Side chains at the interface of a minibinder and a CBS domain protein

A tyrosine on one of the target's strands marks this binding site, amid hydrophobic side chains and charged neighbours. The target is a CBS domain-containing protein from Bacteroidota, and its partner is a three-helix minibinder of 67 residues. All structures and outcomes here are computed predictions, and none has been tested by experiment.

Target sequence: MSTKEFIKKQVENFSKPLTPEQFSELSEAENSLIILEMPIKDYTLTEIARIVESNNAHVISLSTLPISGGSELLVSLKLDISDLTTILRSFERFNYNVTYFFMKEGEVTDKQKERLDELMYYLDM

Starting binder: SALRKIYNALMEVIPEEPDDPKEIAKGIKKVSDKLIEENKDNPSAVLYARYMALIAMYIIADAKASQ

Folding the sequences together gives this model.
């Protein structure tokens, strides 16, 4: 399998839980998205769920993607609230790396822009 | 829809580029920047374009590291 075929397949597989149609529903509904990045050895679903539920929310959808040769994991969380302020602070307090998030009115933060630029920099090396 | 067009445009970049993670990433960045500008009055479309580009970049970086 060529590199571009592999990349296309992986992007298709990871985007299935959040298709254009599902992302549109996110914009229309009282729900939101958080993406965490962590070492796979630190992945604890019980703790993630506890943080979410302690902040009066529920995980509606969860997806995982192994990266960095399988040593790291991206965890995508679709939640049933639109205000992420307390949940994001809780994830950071528990030393989770929040690499991306979306709220109902969805503004791009400087952190989200910087993360994309960082990945481009490393890929260009 | 605008979001479906964004998804399709980004997914088309991958096979059109040379079989090189660095070049594929450049193509994704170029198209995503164009899509963001074209959709700047639609915040959901801008966020979706950034989301898809970010996901693609993570996967491209993983593919490069796994070589």
């Amino acid at each position: 399998m060529s590199t571009k075929e592999f990349i296309k397949k992986q992007v298709e597989n990871f985007s299935k839980p959040l298709t254009p149609e599902q992302f549109s529903e996110l914009s229309e509904a009282e729900n939101s998205l958080i993406i965490l990045e962590m070492p796979i050895k630190d992945y604890t679903l019980t703790e993630i769920a506890r943080i979410v539920e302690s902040n009066n929310a529920h995980v509606i959808s969860l997806s995982t993607l192994p990266i960095s040769g399988g040593s790291e994991l991206l965890v995508s969380l679709k939640l049933d609230i639109s205000d992420l302020t307390t949940i994001l602070r809780s994830f950071e307090r528990f030393n989770y790396n929040v690499t991306y998030f979306f709220m109902k009115e969805g503004e791009v933060t400087d952190k989200q822009k910087e993360r994309l630029d960082e990945l481009m920099y490393y890929l260009d090396m | 829809s605008a979001l479906r067009k964004i998804y399709n445009a980004l997914m088309e970049v991958i096979p059109e580029e040379p079989d090189d993670p660095k070049e594929i990433a450049k193509g994704i960045k170029k198209v995503s920047d164009k899509l963001i500008e074209e959709n700047k009055d639609n915040p959901s479309a801008v966020l979706y374009a950034r989301y898809m580009a970010l996901i693609a970049m993570y996967i491209i970086a993983d593919a490069k590291a796994s070589q």

Substitutions are always in the binder. Each mutant is built from and compared with the reference, the best design so far, beginning with the starting binder.

What do D19A and K22E do together? Binder Asp19, in a loop, hydrogen-bonds to the backbone of target Thr3 and Lys4, and Lys22 on binder helix 2 to that of target Asp124.

Prediction: The pair weakens binding, and the mutant has no reliable modelled placement. Lost hydrogen bonds or repulsion between the new glutamate and target Asp124 could be responsible.

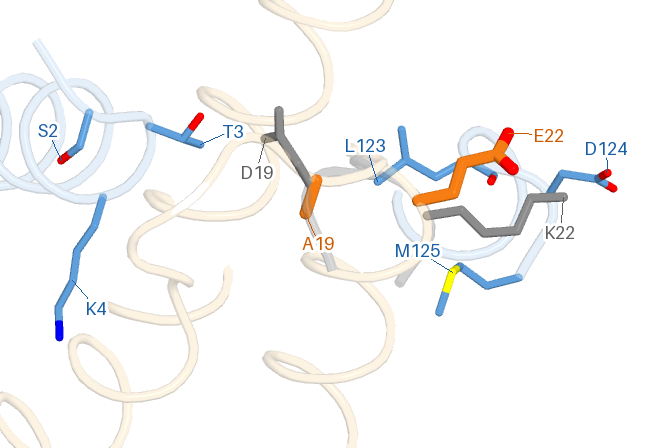
D19A and K22E near target Thr3, Lys4 and Asp124, with old side chains gray, new ones orange and target residues blue. Only one of the repeated predictions is pictured each time, with dashes for its possible hydrogen bonds; a bond that most other predictions lack is treated as absent in the text.

How does A25L fare, given that this helix 2 alanine rests against target Met120 and Leu123?

Prediction: Binding is expected to weaken greatly. The binder's position becomes uncertain, possibly because leucine is too bulky to fit against the target helix in this design.

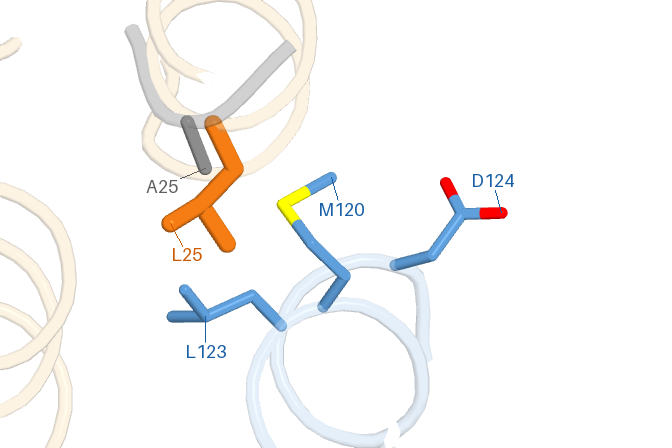
A25L, laid onto the reference pose, beside target Met120, Leu123 and Asp124.

What about A25D, Y48Q and D62L? Binder Ala25 touches target Met120 and Leu123. On binder helix 3, Tyr48 meets target Thr19, Pro20 and Phe23, while Asp62 hydrogen-bonds to the target backbone at Ser68 and Gly69.

Prediction: A large weakening is computed, with no dependable complex. Polar groups in hydrophobic contacts and a leucine unable to replace aspartate's hydrogen bonds are all plausible causes.

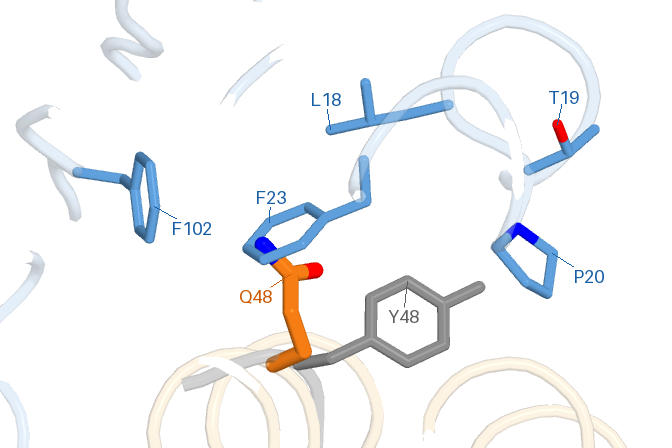
Y48Q, overlaid on the reference pose, near target Thr19, Pro20 and Phe23.

What follows from Y58F? This helix 3 tyrosine lies against target Ile67, Leu74 and Leu119 and hydrogen-bonds to target Glu37, Thr99 and Arg115.

Prediction: Modelled binding weakens sharply, and no clear binding arrangement emerges. Phenylalanine lacks only the hydroxyl, which suggests that its hydrogen bonds help anchor the binder.

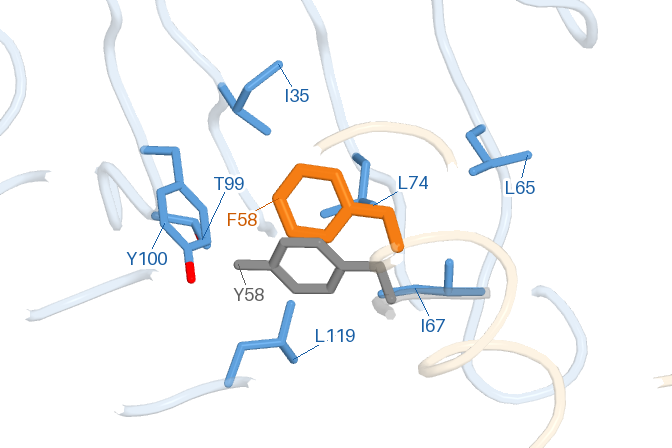
Y58F among target Ile67, Leu74, Thr99 and Leu119.

How do E17S and L47D compare with the reference? Binder Glu17, in the loop, makes a backbone hydrogen bond to target Lys4. Binder Leu47, early in helix 3, contacts target Phe23, Tyr100, Phe102, Gly106 and Val108.

Prediction: They are expected to strengthen binding greatly, and both enter the reference. The serine keeps the backbone bond, while the aspartate touches only target Phe23 and Phe102, and binder Tyr51 gains contact with that same Phe23. These contacts do not readily explain the gain.

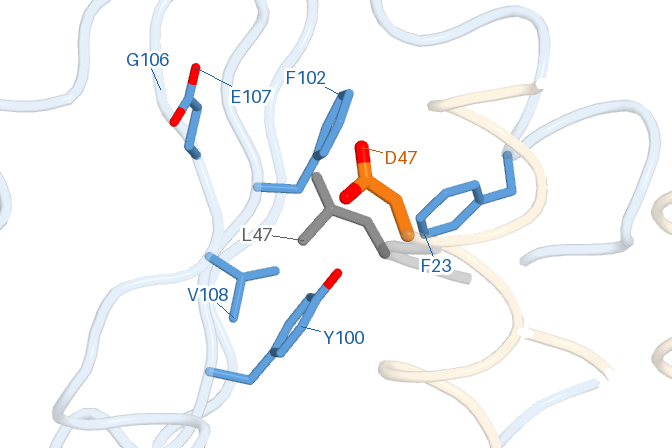
L47D beside target Phe23, Tyr100, Phe102 and Val108.

What happens with L3Y and A25L? Leu3, on binder helix 1, sits against target Pro20, Phe23 and Ser24, and binder Ala25 against target Leu123.

Prediction: This mutant is predicted to weaken binding. Both new side chains keep the old partners, but binder Ile60 and Lys64 lose their packing against target Leu123. The larger residue at 25 may be holding that target helix away.

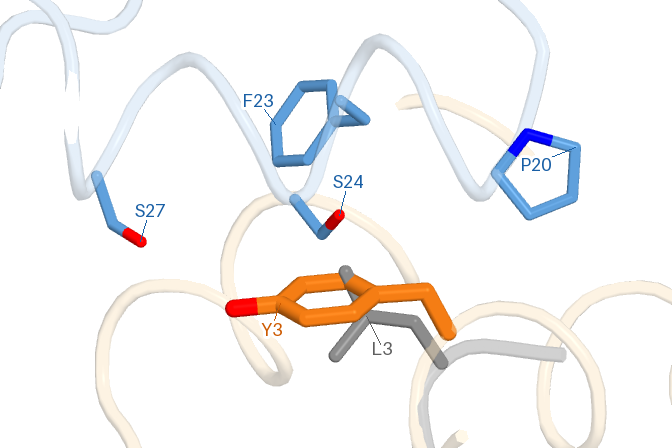
L3Y next to target Pro20, Phe23 and Ser24.

What does L54Y do alone, replacing a leucine in the middle of helix 3 that contacts target Tyr100, Arg115 and Leu116?

Prediction: Computed binding strengthens greatly, making this the reference. The tyrosine hydrogen-bonds to the backbone of target Thr99 and lies against target Tyr100, Arg115 and Leu119. It probably helps by combining a broad packing surface with a polar tip that reaches the strand.

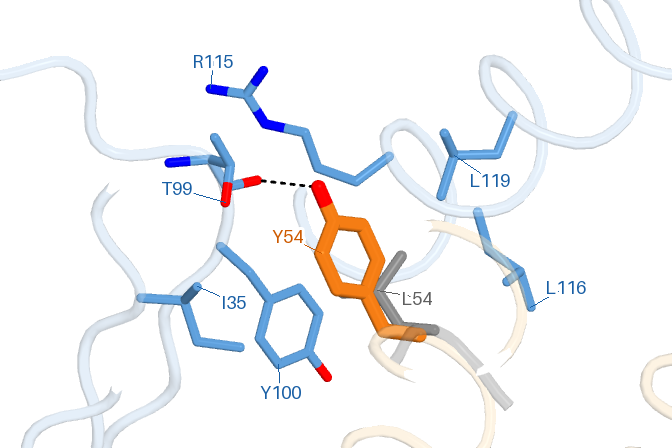
L54Y among target Thr99, Tyr100, Arg115 and Leu119.

Where do Y54L, A56M and S66L lead? Binder Tyr54 bonds to target Thr99, while farther along helix 3, Ala56 only grazes target Val11 and Ser66 target Ser68.

Prediction: Together they strengthen modelled binding, and all three are carried forward. The methionine packs against target Val11, binder Leu66 reaches target Phe6 and Gly69, and binder Lys22 gains a salt bridge to target Asp124. Added hydrophobic contact may outweigh the hydrogen bond lost at 54, so this does not show that leucine is preferable there.

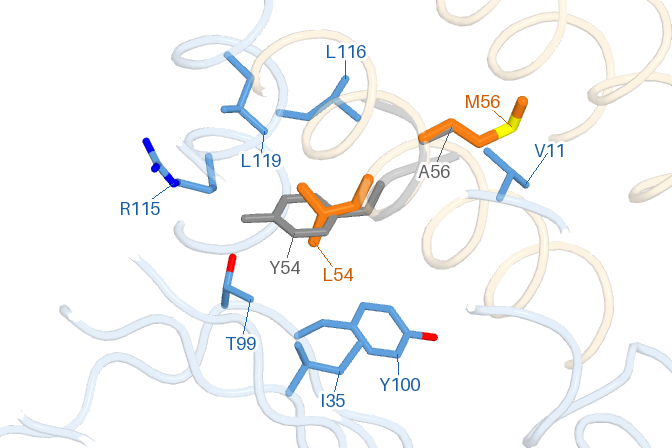
Y54L and A56M with target Val11, Thr99, Tyr100 and Leu116.

What is the effect of R4E, K29L and D47G? Arg4, on binder helix 1, forms a salt bridge with target Glu21. Binder Lys29 touches target Leu116 and Met120, and binder Asp47 touches target Phe23 and Phe102.

Prediction: Weaker binding is expected. The leucine keeps the lysine's partners, but the salt bridge disappears and glycine leaves both phenylalanines, retaining only a backbone bond to target Tyr100. Either loss could matter.

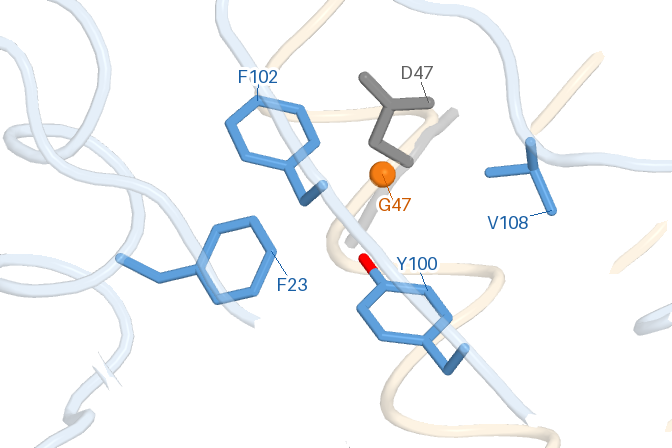
D47G near target Phe23, Tyr100 and Phe102.

And R4Q, Y7Q and L54N? Binder Arg4 pairs with target Glu21, binder Tyr7 leans on target Pro20, and binder Leu54 meets target Thr99, Tyr100, Arg115 and Leu116.

Prediction: The combination is predicted to weaken binding. Binder Gln7 still reaches the proline, but the salt bridge goes and the asparagine keeps only target Tyr100. A short polar side chain probably fills that space poorly.

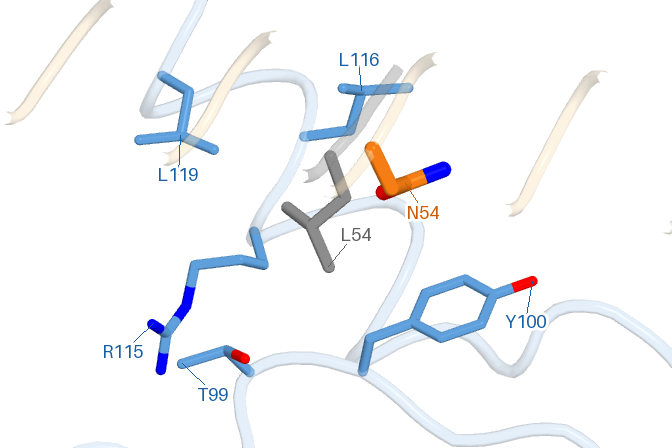
L54N facing target Thr99, Tyr100, Arg115 and Leu116.

How does A65L behave near the end of helix 3, where the alanine touches target Ser68?

Prediction: Computed binding is essentially unchanged, and the reference stays. Leucine touches the same serine, apparently finding no hydrophobic partner for its extra carbons.

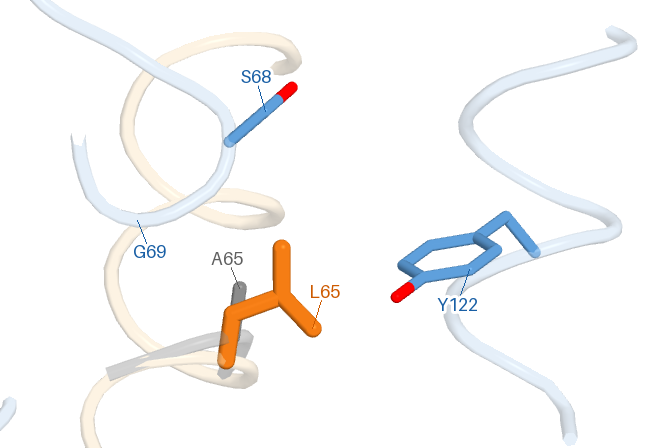
A65L beside target Ser68, Gly69 and Tyr122.

What comes of D19L, K26R and M52W? Binder Asp19 bonds to the backbone of target Lys4. Binder Lys26 just brushes target Met120 and Asp124, as binder Met52 does target Val11 and Ser15.

Prediction: Binding is expected to weaken severely, and the complex cannot be modelled with confidence. Losing the aspartate's hydrogen bond or crowding by tryptophan might explain it.

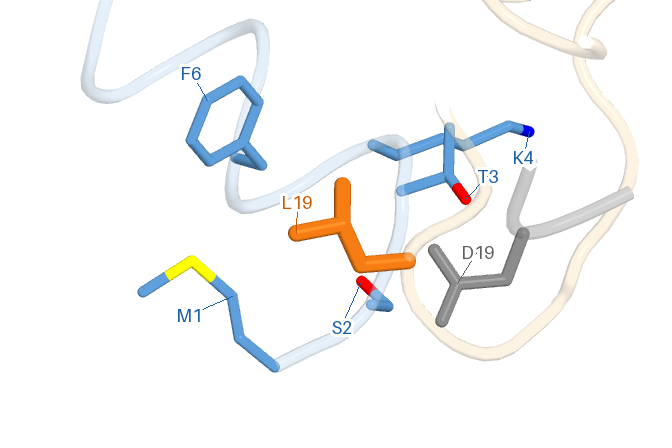
D19L near target Ser2, Thr3 and Lys4.

What if R4E, D47Q and L54Y are combined? The original arginine pairs with target Glu21, the aspartate meets target Phe23 and Phe102, and the leucine lies by target Tyr100 and Leu116.

Prediction: They greatly weaken modelled binding. The tyrosine again bonds to target Thr99, but the salt bridge is lost, as is the backbone bond from binder position 47 to target Tyr100. Since L54Y alone is favorable in an earlier reference, its companions or the changed background are likelier causes.

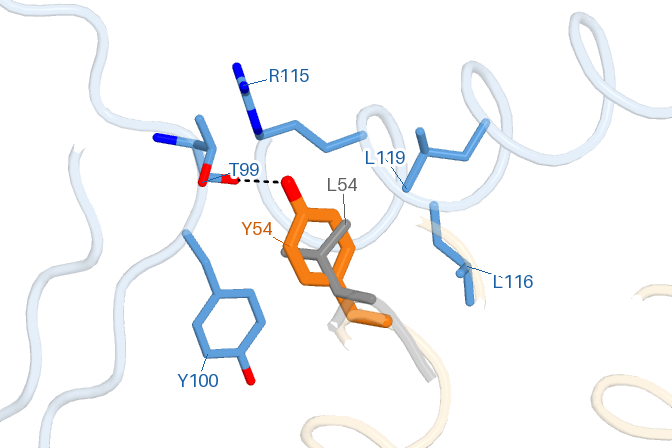
L54Y with target Thr99, Tyr100, Leu116 and Leu119.

How about R4E, L54M and D62A? Binder Arg4 pairs with target Glu21, binder Leu54 spans target Thr99, Tyr100, Arg115 and Leu116, and binder Asp62 bonds to target Ser68 and Gly69.

Prediction: Much weaker binding is computed. Methionine keeps only target Tyr100 and Leu116, and both the salt bridge and the bonds to the target loop vanish. The losses may add up.

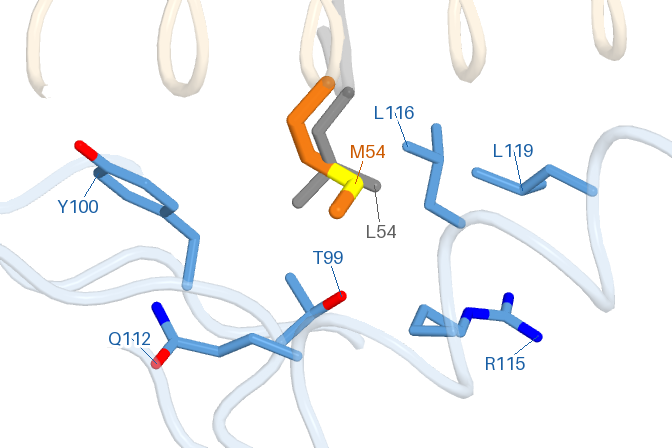
L54M among target Tyr100, Arg115 and Leu116.

What results from L54Y, D62K and A65K? On helix 3, the old leucine lies by target Tyr100, the aspartate bonds to target Ser68 and Gly69, and the alanine touches that serine.

Prediction: This set is predicted to weaken binding. The tyrosine bonds to target Thr99, binder Lys62 forms salt bridges with target Glu37 and Glu72, and binder Lys65 scarcely reaches target Tyr122. The new charge pairs may not repay the lost hydrogen bonds to the loop.

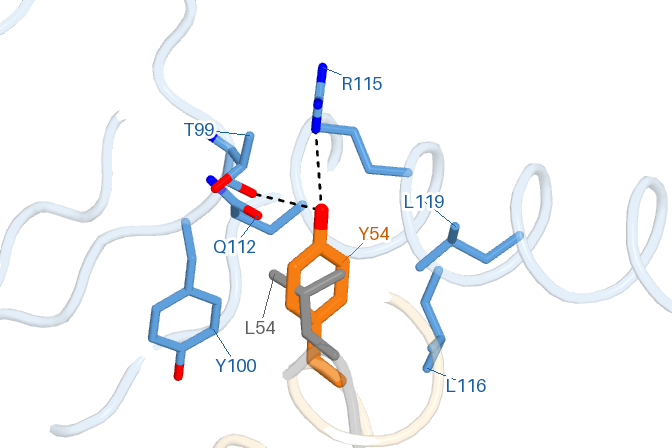
L54Y beside target Thr99, Tyr100, Gln112 and Arg115.

What do I60F and K64M change? On binder helix 3, Ile60 contacts target Ile7 and Leu123, and Lys64 hydrogen-bonds to the backbone of target Tyr122, Leu123 and Met125.

Prediction: Modelled binding weakens greatly. Phenylalanine keeps only target Ile7, and methionine merely skims target Thr3. The binder probably loses its hold on the target's C-terminal end, where lysine's amino group can satisfy exposed carbonyls.

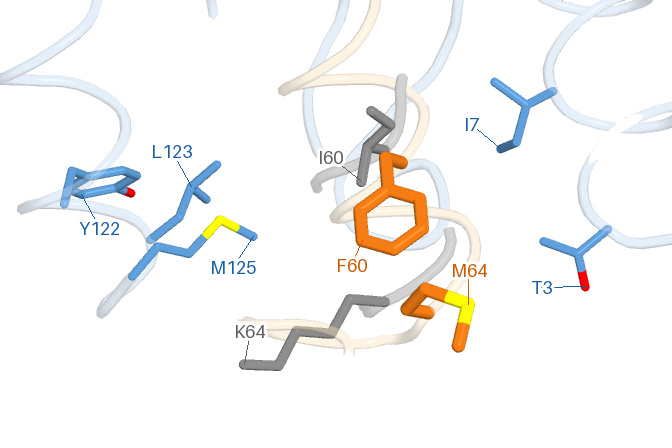
I60F and K64M near target Ile7, Tyr122, Leu123 and Met125.

The best design overall carries E17S, L47D, A56M and S66L, with leucine at 54 as in the starting binder. Its interface is modelled confidently, and it is predicted to bind far more strongly than the start.

Best binder: SALRKIYNALMEVIPESPDDPKEIAKGIKKVSDKLIEENKDNPSAVDYARYMALIMMYIIADAKALQ

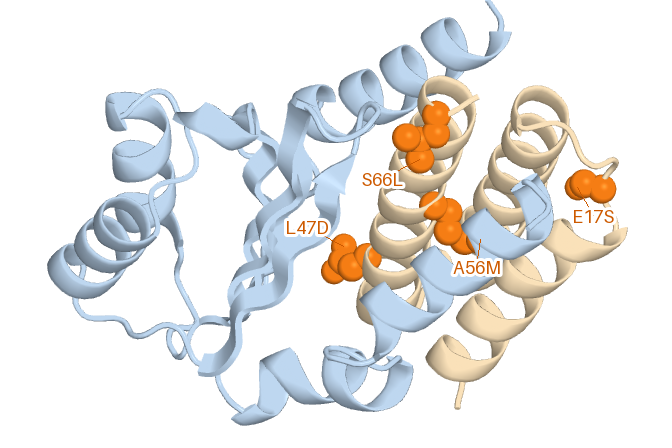
The whole final complex, with the target pale blue, the binder pale orange and the side chains that differ from the start as orange spheres.

What does this target want from a binder? The predictions favor an interface centred on binder helix 3, with tyrosine at 58 bonding to target Glu37, Thr99 and Arg115. Binder position 54 suits leucine or tyrosine, and tyrosine wins the only isolated comparison. Methionine at 56 and leucine at 66 are favored in combination, as are serine at 17 and aspartate at 47.

Around this core, the predictions favor binder Asp19, Asp62 and Lys64 for hydrogen bonds to the target backbone, Arg4 opposite target Glu21, and Ile60 against target Ile7 and Leu123, though that evidence comes from combined substitutions. They argue against removing the hydroxyl at binder position 58, enlarging the alanine at 25, or giving up those surrounding polar contacts.